User: The target is a putative Se/S carrier protein-like domain-containing protein from Bacillota.

Target sequence: MNKQEYLIITFHSLDDAMDLDAKQTISMQGRLIPKPSVIDAGCGMCFSCQNKEMEKWKIFLEENQIHYEKIVKVVF

Starting antibody Fv, numbered sequentially along each chain: VH: QVQLVQSGAEVKKPGASVKVSCKASGYNFTDYNMNWVRQAPRQGLEWMGMIGRAFGLARYAQKFKDRVTMTRDTSTSTVYMELSSLRSEDTAVYYCARLNYSDPDDTDDYWGQGTLVTVSS VL: DIVMTQTPLSLSVTPGQPASISCRSSESLLKPGGKEFLYWYLHKPGQPPQLLIYLVSNRASGVPDRFSGSGSGTDFTLKISRVEAEDVGVYYCMQSTRSPITFGGGTKVEIK

A model of the two together, with the target as the first chain:
């Protein structure tokens, strides 16, 4: 059974989730996904990061003025 | 090459609805959002909303949220904008647009040719 | 909503002379370390809008180097170093820092 580690960004609102999705770049990309059941978050949509480096994502989010709730590593 | 081709001009009466289509080609349709922008005569450009690349989730400007619906068909790479309860002030050229939100190495956005919608009695 | 105010409303320019268009936002678009999502478009008669400048100062593909953008915070400027006949149209600034996307009211550029 091969579980995989994911880096997930959560949001307070769908507006914020869609803002990140619109601003992603080739080097900082990912996909909106339905919130995984292992995550307790306000918005039902999350962003699954292709790049797993949390500190790079924090910088990216700040530089692009993207509101988010939290960045978490989860296994599933 | 990227192309956005819109449906033809329409003439409508007040109270009717209009549905404008925008067929995309030359790129992976589900990798980009699609925006709708209009321009009424003697007016500036006005953003109406967008349909998101993932799941076709849509966001609308507050002015239009009660009258506009944006949808898509991924099998035909086509987005649609439907505006209901038309008024004479909705007479405008309507554009679909793939707007540039990417990093500096992706420098272009793309616009459809525009669709004139005329609302008159 | 962020209101984008352009001045002047119109310009009449002798061919070969410079032009300058101002755009002011109702809220600062600048954050420390952040991008400023400020864009300039040209809308020529009979054509869809054309992106000229993205992220304040970067020219879009195929845009001549006589166009330049500058500014920060709330004050932004588009300059055309030598206006040519093909530059006629209405220029708009646009911000996408916050939803909804908003455009300036436009500046009409004509040749004398």
């Amino acid at each position: 059974m091969n579980k995989q580690e994911y880096l997930i960004i959560t949001f307070h609102s769908l507006d914020d989730a869609m803002d990140l999705d619109a601003k992603q770049t080739i080097s900082m990309q990912g996909r909106l996904i339905p919130k995984p059941s292992v995550i307790d978050a306000g918005c039902g949509m999350c962003f699954s990061c292709q790049n797993k480096e949390m500190e790079k994502w924090k910088i990216f989010l700040e530089e692009n003025q993207i509101h988010y709730e939290k960045i978490v590593k989860v296994v599933f | 090459q990227v192309q956005l081709v819109q449906s033809g001009a329409e003439v409508k009466k007040p109270g009717a609805s209009v549905k404008v289509s925008c067929k995309a080609s030359g790129y992976n349709f589900t990798d980009y959002n699609m925006n709708w922008v209009r321009q009424a005569p003697r007016q500036g450009l006005e953003w109406m909303g967008m349909i998101g690349r993932a799941f076709g989730l849509a966001r609308y400007a507050q002015k239009f949220k009660d009258r506009v619906t944006m949808t898509r068909d991924t099998s035909t790479s086509t987005v649609y904008m439907e505006l209901s309860s038309l008024r004479s002030e909705d007479t405008a050229v309507y554009y679909c647009a793939r707007l540039n939100y990417s990093d500096p190495d992706d420098t272009d956005d793309y616009w459809g040719q525009g669709t004139l919608v005329t609302v008159s009695s | 909503d962020i209101v984008m105010t352009q001045t002047p409303l119109s310009l009449s320019v002798t061919p070969g002379q410079p032009a300058s268009i101002s755009c002011r936002s109702s809220e600062s678009l600048l954050k420390p370390g952040g991008k400023e999502f400020l864009y300039w478009y040209l809308h020529k008669p009979g054509q869809p809008p054309q992106l000229l400048i993205y992220l304040v100062s970067n020219r879009a593909s195929g845009v001549p180097d006589r166009f330049s953008g500058s500014g920060s915070g709330t004050d932004f400027t588009l300059k055309i170093s030598r206006v040519e006949a093909e530059d006629v149209g209405v220029y708009y600034c646009m911000q996408s820092t916050r939803s909804p996307i908003t455009f300036g009211g436009g500046t009409k550029v004509e040749i004398k």

Model: All structures and outcomes here are computed predictions, not measurements.

User: Do heavy-chain G52Q and S102V together bring about stronger binding than the starting design's?

Model: No, predicted binding weakens. Heavy-chain G52 in CDR-H2 grazes target M18, and heavy-chain S102 in CDR-H3 grazes target Q24 and T25. The candidate has no reliable pose, and neither substitution can be blamed alone.

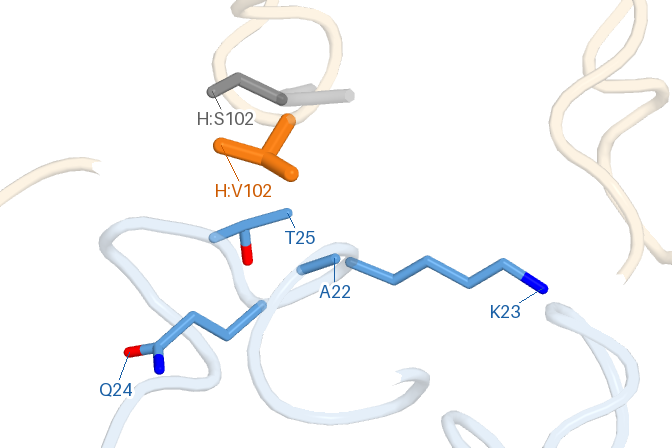
Heavy-chain S102V, with the old side chain gray, the new one orange, and target A22, K23, Q24 and T25 blue. Here and below, any dashes link polar atoms that lie close in one sampled model; the discussion ignores those that don't recur across predictions.

User: Does light-chain K31E make the binder stick better?

Model: No, modelled binding is worse. This CDR-L1 lysine rests against target Q65, while the glutamate version cannot be placed confidently. A negative charge may be unwelcome near target E62 and E63.

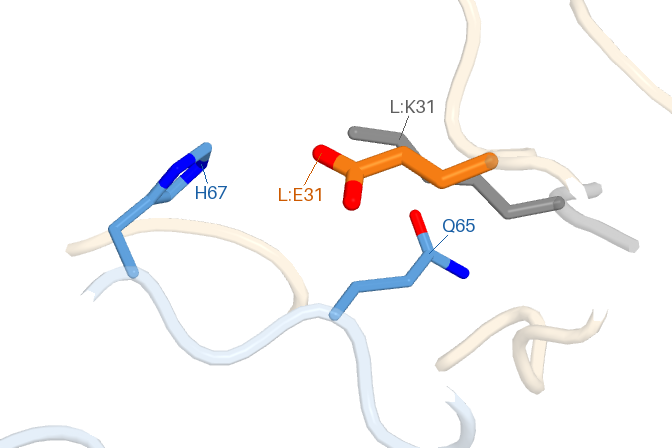
Light-chain K31E beside target Q65 and H67.

User: With heavy-chain R53K, would you call the binder stronger or weaker?

Model: Weaker, by prediction. The CDR-H2 arginine forms a salt bridge with target D21 and contacts Q24. Lysine keeps the charge but yields no dependable pose, suggesting that arginine's reach or forked tip matters.

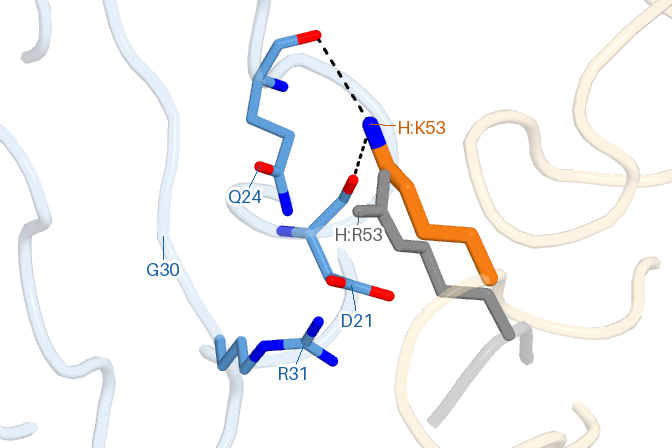
Heavy-chain R53K near target D21, Q24 and R31.

User: Does the heavy-chain A54S candidate retain less affinity than the starting design?

Model: No, it is predicted to hold more, and becomes the incumbent, the best design so far. Serine keeps alanine's packing against target L32, and its hydroxyl adds a hydrogen bond from CDR-H2 to target D21.

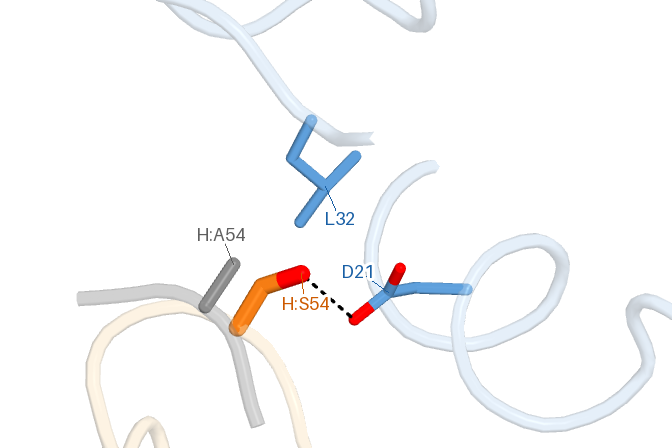
Heavy-chain A54S with target D21 and L32.

User: Would heavy-chain M50F plus S54Y make the binder better?

Model: Probably not; the prediction looks far worse, with no trustworthy pose. Heavy-chain M50 has no stable target contact, whereas heavy-chain S54 engages target D21 and L32. Crowding by the new rings is plausible, but their effects cannot be separated.

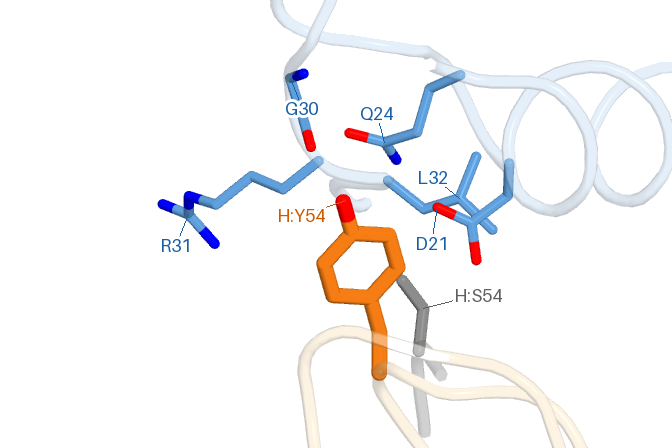
Heavy-chain S54Y, laid onto the incumbent's pose, near target D21 and L32.

User: Does heavy-chain L57N bring about stronger binding than the incumbent's?

Model: No, computed binding weakens. Both CDR-H2 side chains touch target M18, and the heavy chain even gains polar contacts with target R31 and Q24, so the contacts don't explain the drop. Perhaps methionine prefers a nonpolar neighbour.

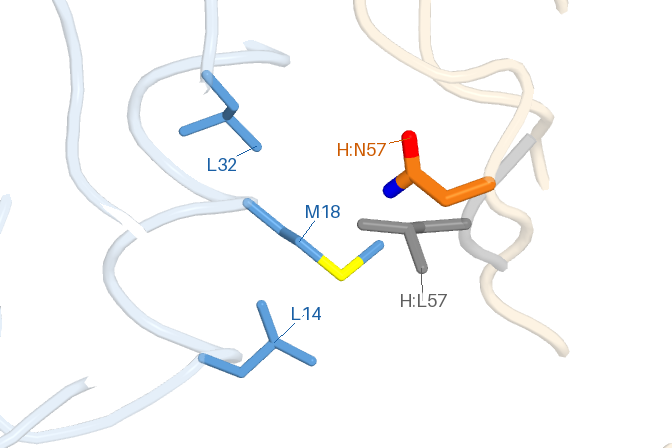
Heavy-chain L57N with target L14, M18 and L32.

User: Does heavy-chain S54V help the binder stick?

Model: No, predicted binding is far worse, and the pose is uncertain. Valine cannot supply serine's hydrogen bond to target D21, and its branched shape may fit poorly beside target L32.

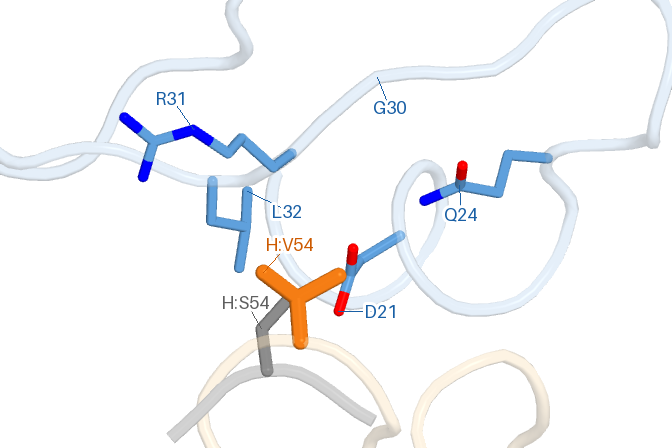
Heavy-chain S54V, laid onto the incumbent's pose, near target D21 and L32.

User: Would light-chain K35L give a stronger or weaker binder?

Model: Weaker, as modelled. This CDR-L1 lysine lies against target N64, and its backbone hydrogen-bonds to target E63 and Q65. Leucine keeps no lasting contact. Light-chain L29 and F37 also lose target Q65 and N64 respectively, suggesting that the loop loosens despite new heavy-chain contacts elsewhere.

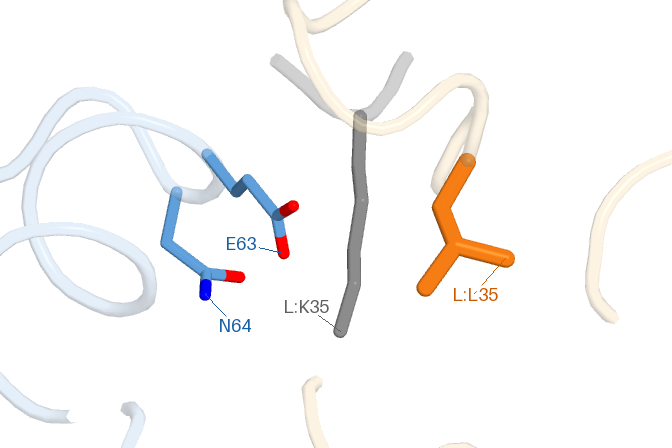
Light-chain K35L beside target E63 and N64.

User: Does the candidate with heavy-chain P104D and light-chain G34A retain less affinity than the incumbent?

Model: No, its predicted affinity is higher, and both substitutions carry forward. The CDR-H3 aspartate meets target T25, where proline had no stable contact, and heavy-chain D105 reaches target I26 as heavy-chain D103 releases both. The CDR-L1 alanine settles against target E63 and Q65, where glycine only skimmed E62 and E63. Either substitution could be responsible.

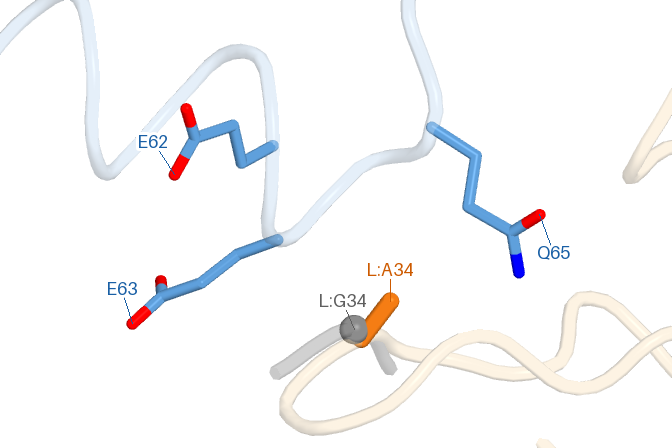
Light-chain G34A with target E62, E63 and Q65.

User: Would heavy-chain F55Y make the binder better?

Model: Probably not; the prediction looks unchanged, so phenylalanine stays. Either CDR-H2 ring covers target L32 and M45. Tyrosine adds a hydrogen bond to the target L32 backbone, which may merely repay the cost of taking its hydroxyl out of water.

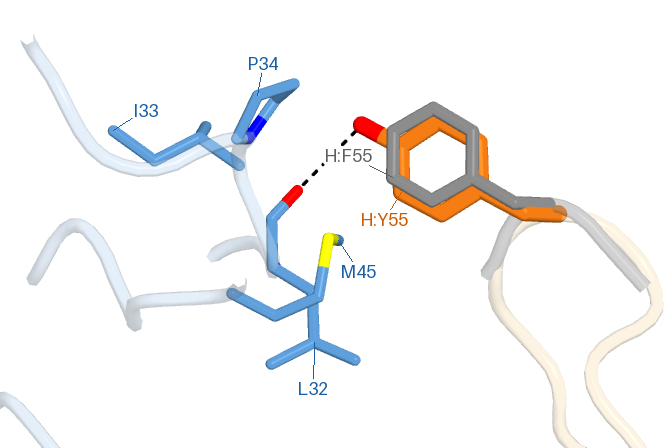
Heavy-chain F55Y near target L32, P34 and M45.

User: Does heavy-chain Y101F bring about stronger binding?

Model: No, modelled binding roughly matches the incumbent's, and tyrosine stays. This CDR-H3 ring leans on target A22 and K23, which phenylalanine only brushes. The hydroxyl therefore seems to contribute little.

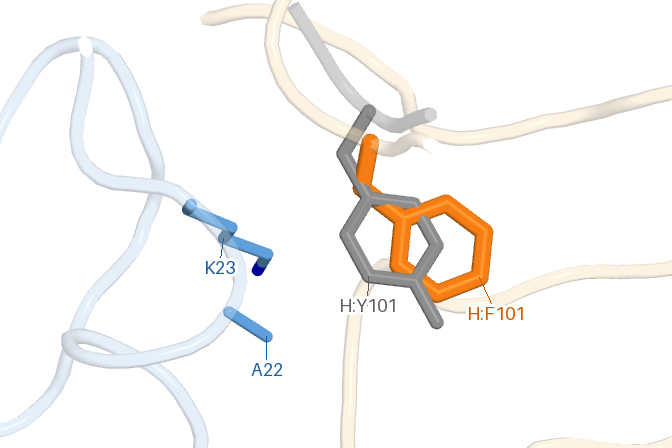
Heavy-chain Y101F beside target A22 and K23.

User: Do heavy-chain R53Q and light-chain S96D make the binder stick better?

Model: No, predicted binding worsens. Glutamine loses arginine's contact with target D21. In CDR-L3, serine scarcely reaches target K23, while aspartate meets target T25 and I26 and hydrogen-bonds to the latter's backbone. The pose also changes, so the cause is unclear.

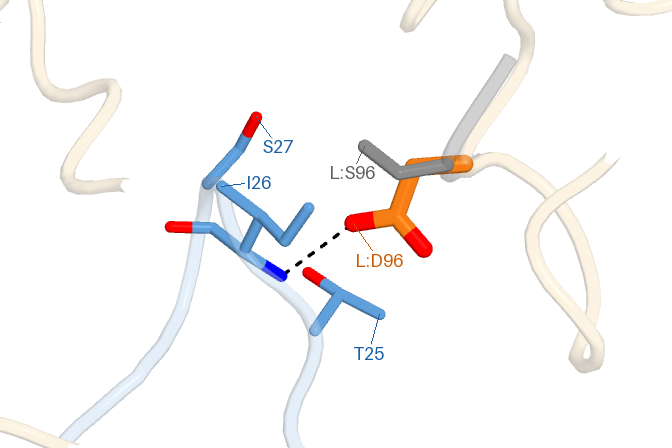
Light-chain S96D near target T25, I26 and S27, with the old binder laid onto the new pose.

User: With light-chain F37Y, is the result stronger or weaker?

Model: Weaker, in the prediction. Both CDR-L1 rings sit against target K23 and N64. Tyrosine adds a hydrogen bond to that asparagine, and heavy-chain R53 gains a salt bridge to target D21, leaving the decline unexplained by contacts.

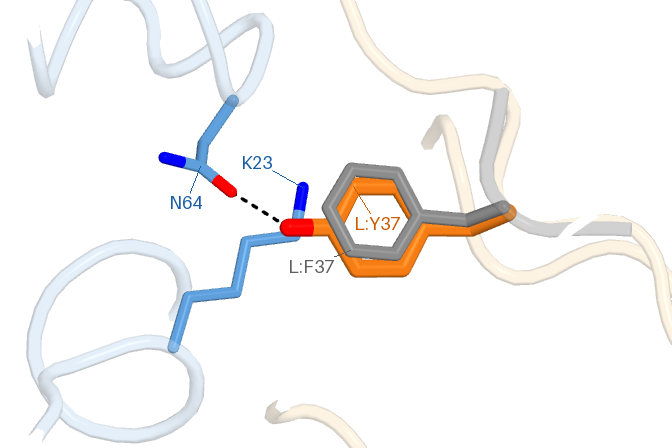
Light-chain F37Y with target K23 and N64.

User: Does the candidate with heavy-chain R53L and D104N retain less affinity?

Model: Yes, far less is predicted, and no reliable pose emerges. The original residues contact target D21 and T25 respectively. Losing arginine beside an acidic residue could hurt, consistent with its other replacements, but two charges disappear together here.

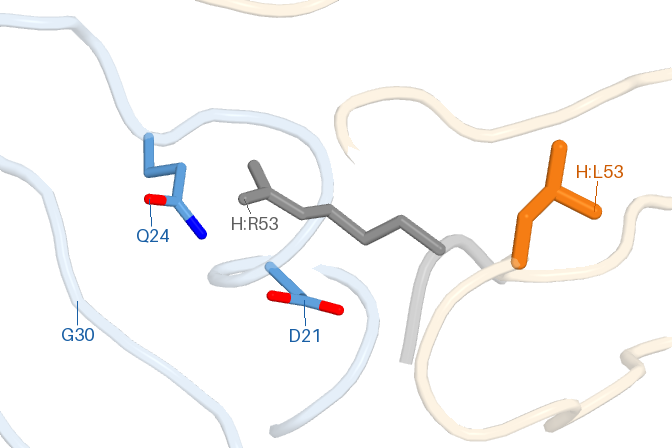
Heavy-chain R53L, laid onto the incumbent's pose, near target D21 and Q24.

User: Would heavy-chain S54M make the binder better?

Model: Probably not; computed binding looks far worse, without a dependable pose. Methionine lacks serine's hydroxyl for target D21 and may be too long beside target L32. Taken with valine and tyrosine, it suggests a cramped site.

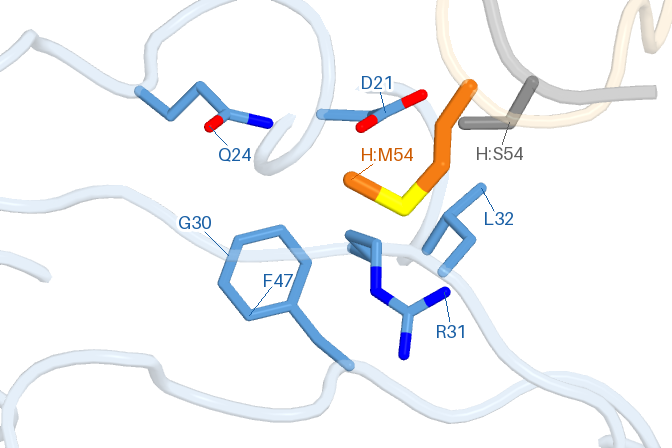
Heavy-chain S54M, laid onto the incumbent's pose, near target D21, L32 and F47.

User: Do heavy-chain A58T and light-chain G33N bring about stronger binding?

Model: No, predicted binding is comparable, and neither is kept. The CDR-H2 threonine, like alanine, only grazes target M18. The CDR-L1 asparagine hydrogen-bonds to target E62, where glycine brushed E63, but contacts lost elsewhere with target D15 and Q65 may offset that.

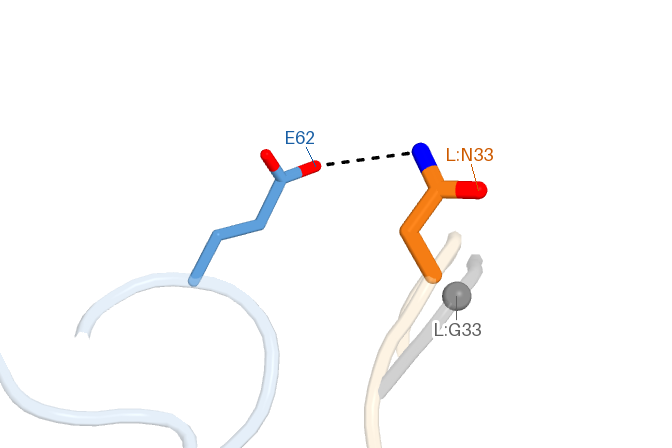
Light-chain G33N beside target E62.

User: Does heavy-chain L57K make the binder stick better?

Model: No, modelled binding is worse. Lysine trades leucine's contact with target M18 for M45, and heavy-chain F55 loses target L32. Salt bridges gained elsewhere apparently don't compensate. As with asparagine, a polar side chain seems ill suited to this hydrophobic patch.

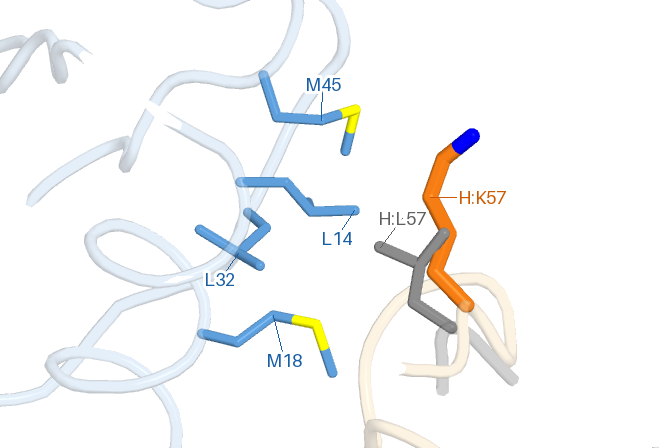
Heavy-chain L57K near target M18, L32 and M45.

User: With heavy-chain N33H, would you call the binder stronger or weaker?

Model: Stronger, by prediction, making it the new incumbent. The CDR-H1 asparagine hardly reaches target A22. Histidine fits against target D21 and A22 and hydrogen-bonds to the target M18 backbone, so its larger polar ring plausibly fills a gap along this helix.

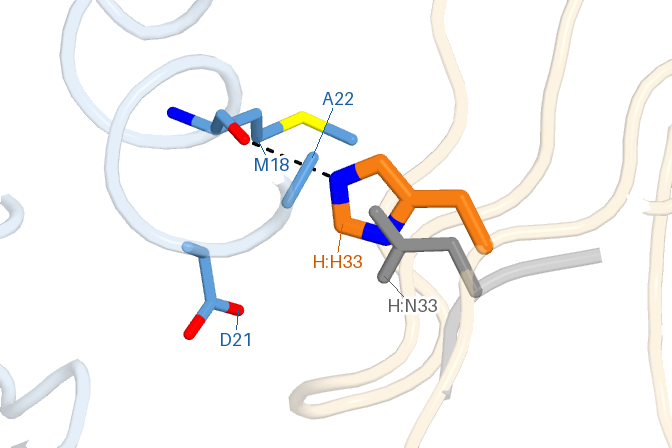
Heavy-chain N33H with target M18, D21 and A22.

User: Which design is best overall?

Model: The one carrying heavy-chain N33H, A54S and P104D with light-chain G34A, which is predicted to bind far better than the start and has a confidently modelled interface.

Its sequence: VH: QVQLVQSGAEVKKPGASVKVSCKASGYNFTDYHMNWVRQAPRQGLEWMGMIGRSFGLARYAQKFKDRVTMTRDTSTSTVYMELSSLRSEDTAVYYCARLNYSDDDDTDDYWGQGTLVTVSS VL: DIVMTQTPLSLSVTPGQPASISCRSSESLLKPGAKEFLYWYLHKPGQPPQLLIYLVSNRASGVPDRFSGSGSGTDFTLKISRVEAEDVGVYYCMQSTRSPITFGGGTKVEIK

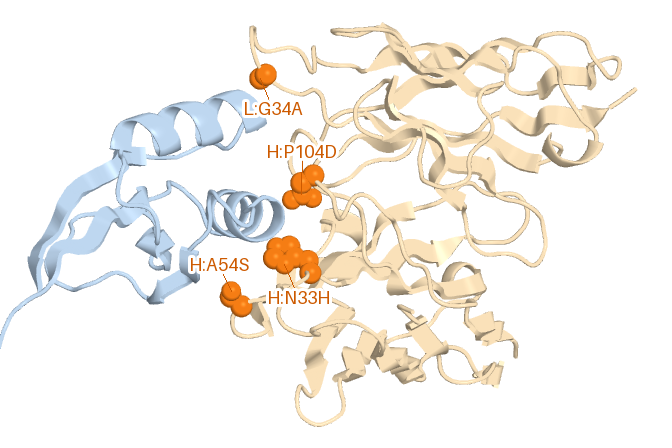
The whole final complex, with the target pale blue, the binder pale orange and the substituted side chains as orange spheres.

User: What does this target want from a binder?

Model: Around target D21, the predictions favor a polar ring at heavy-chain H33, a long positive side chain at R53 and a small hydroxyl at S54. Over target M18, L32 and M45, they favor hydrophobic heavy-chain M50, F55 and L57, with tyrosine tolerated at 55. Either tyrosine or phenylalanine serves at heavy-chain 101. In the final model, heavy-chain R59 and light-chain R98 also pair with target D15 and D16.

Along target E63 to Q65, they favor light-chain L29 and K35 making backbone hydrogen bonds, supported by packing from light-chain K31, A34 and F37. The evidence for that alanine comes only in combination with heavy-chain D104.

They disfavor larger residues at heavy-chain 54, polar ones at heavy-chain 57, replacing heavy-chain R53, and light-chain K31E, K35L or F37Y. An extra hydrogen bond or salt bridge does not by itself ensure better predicted binding.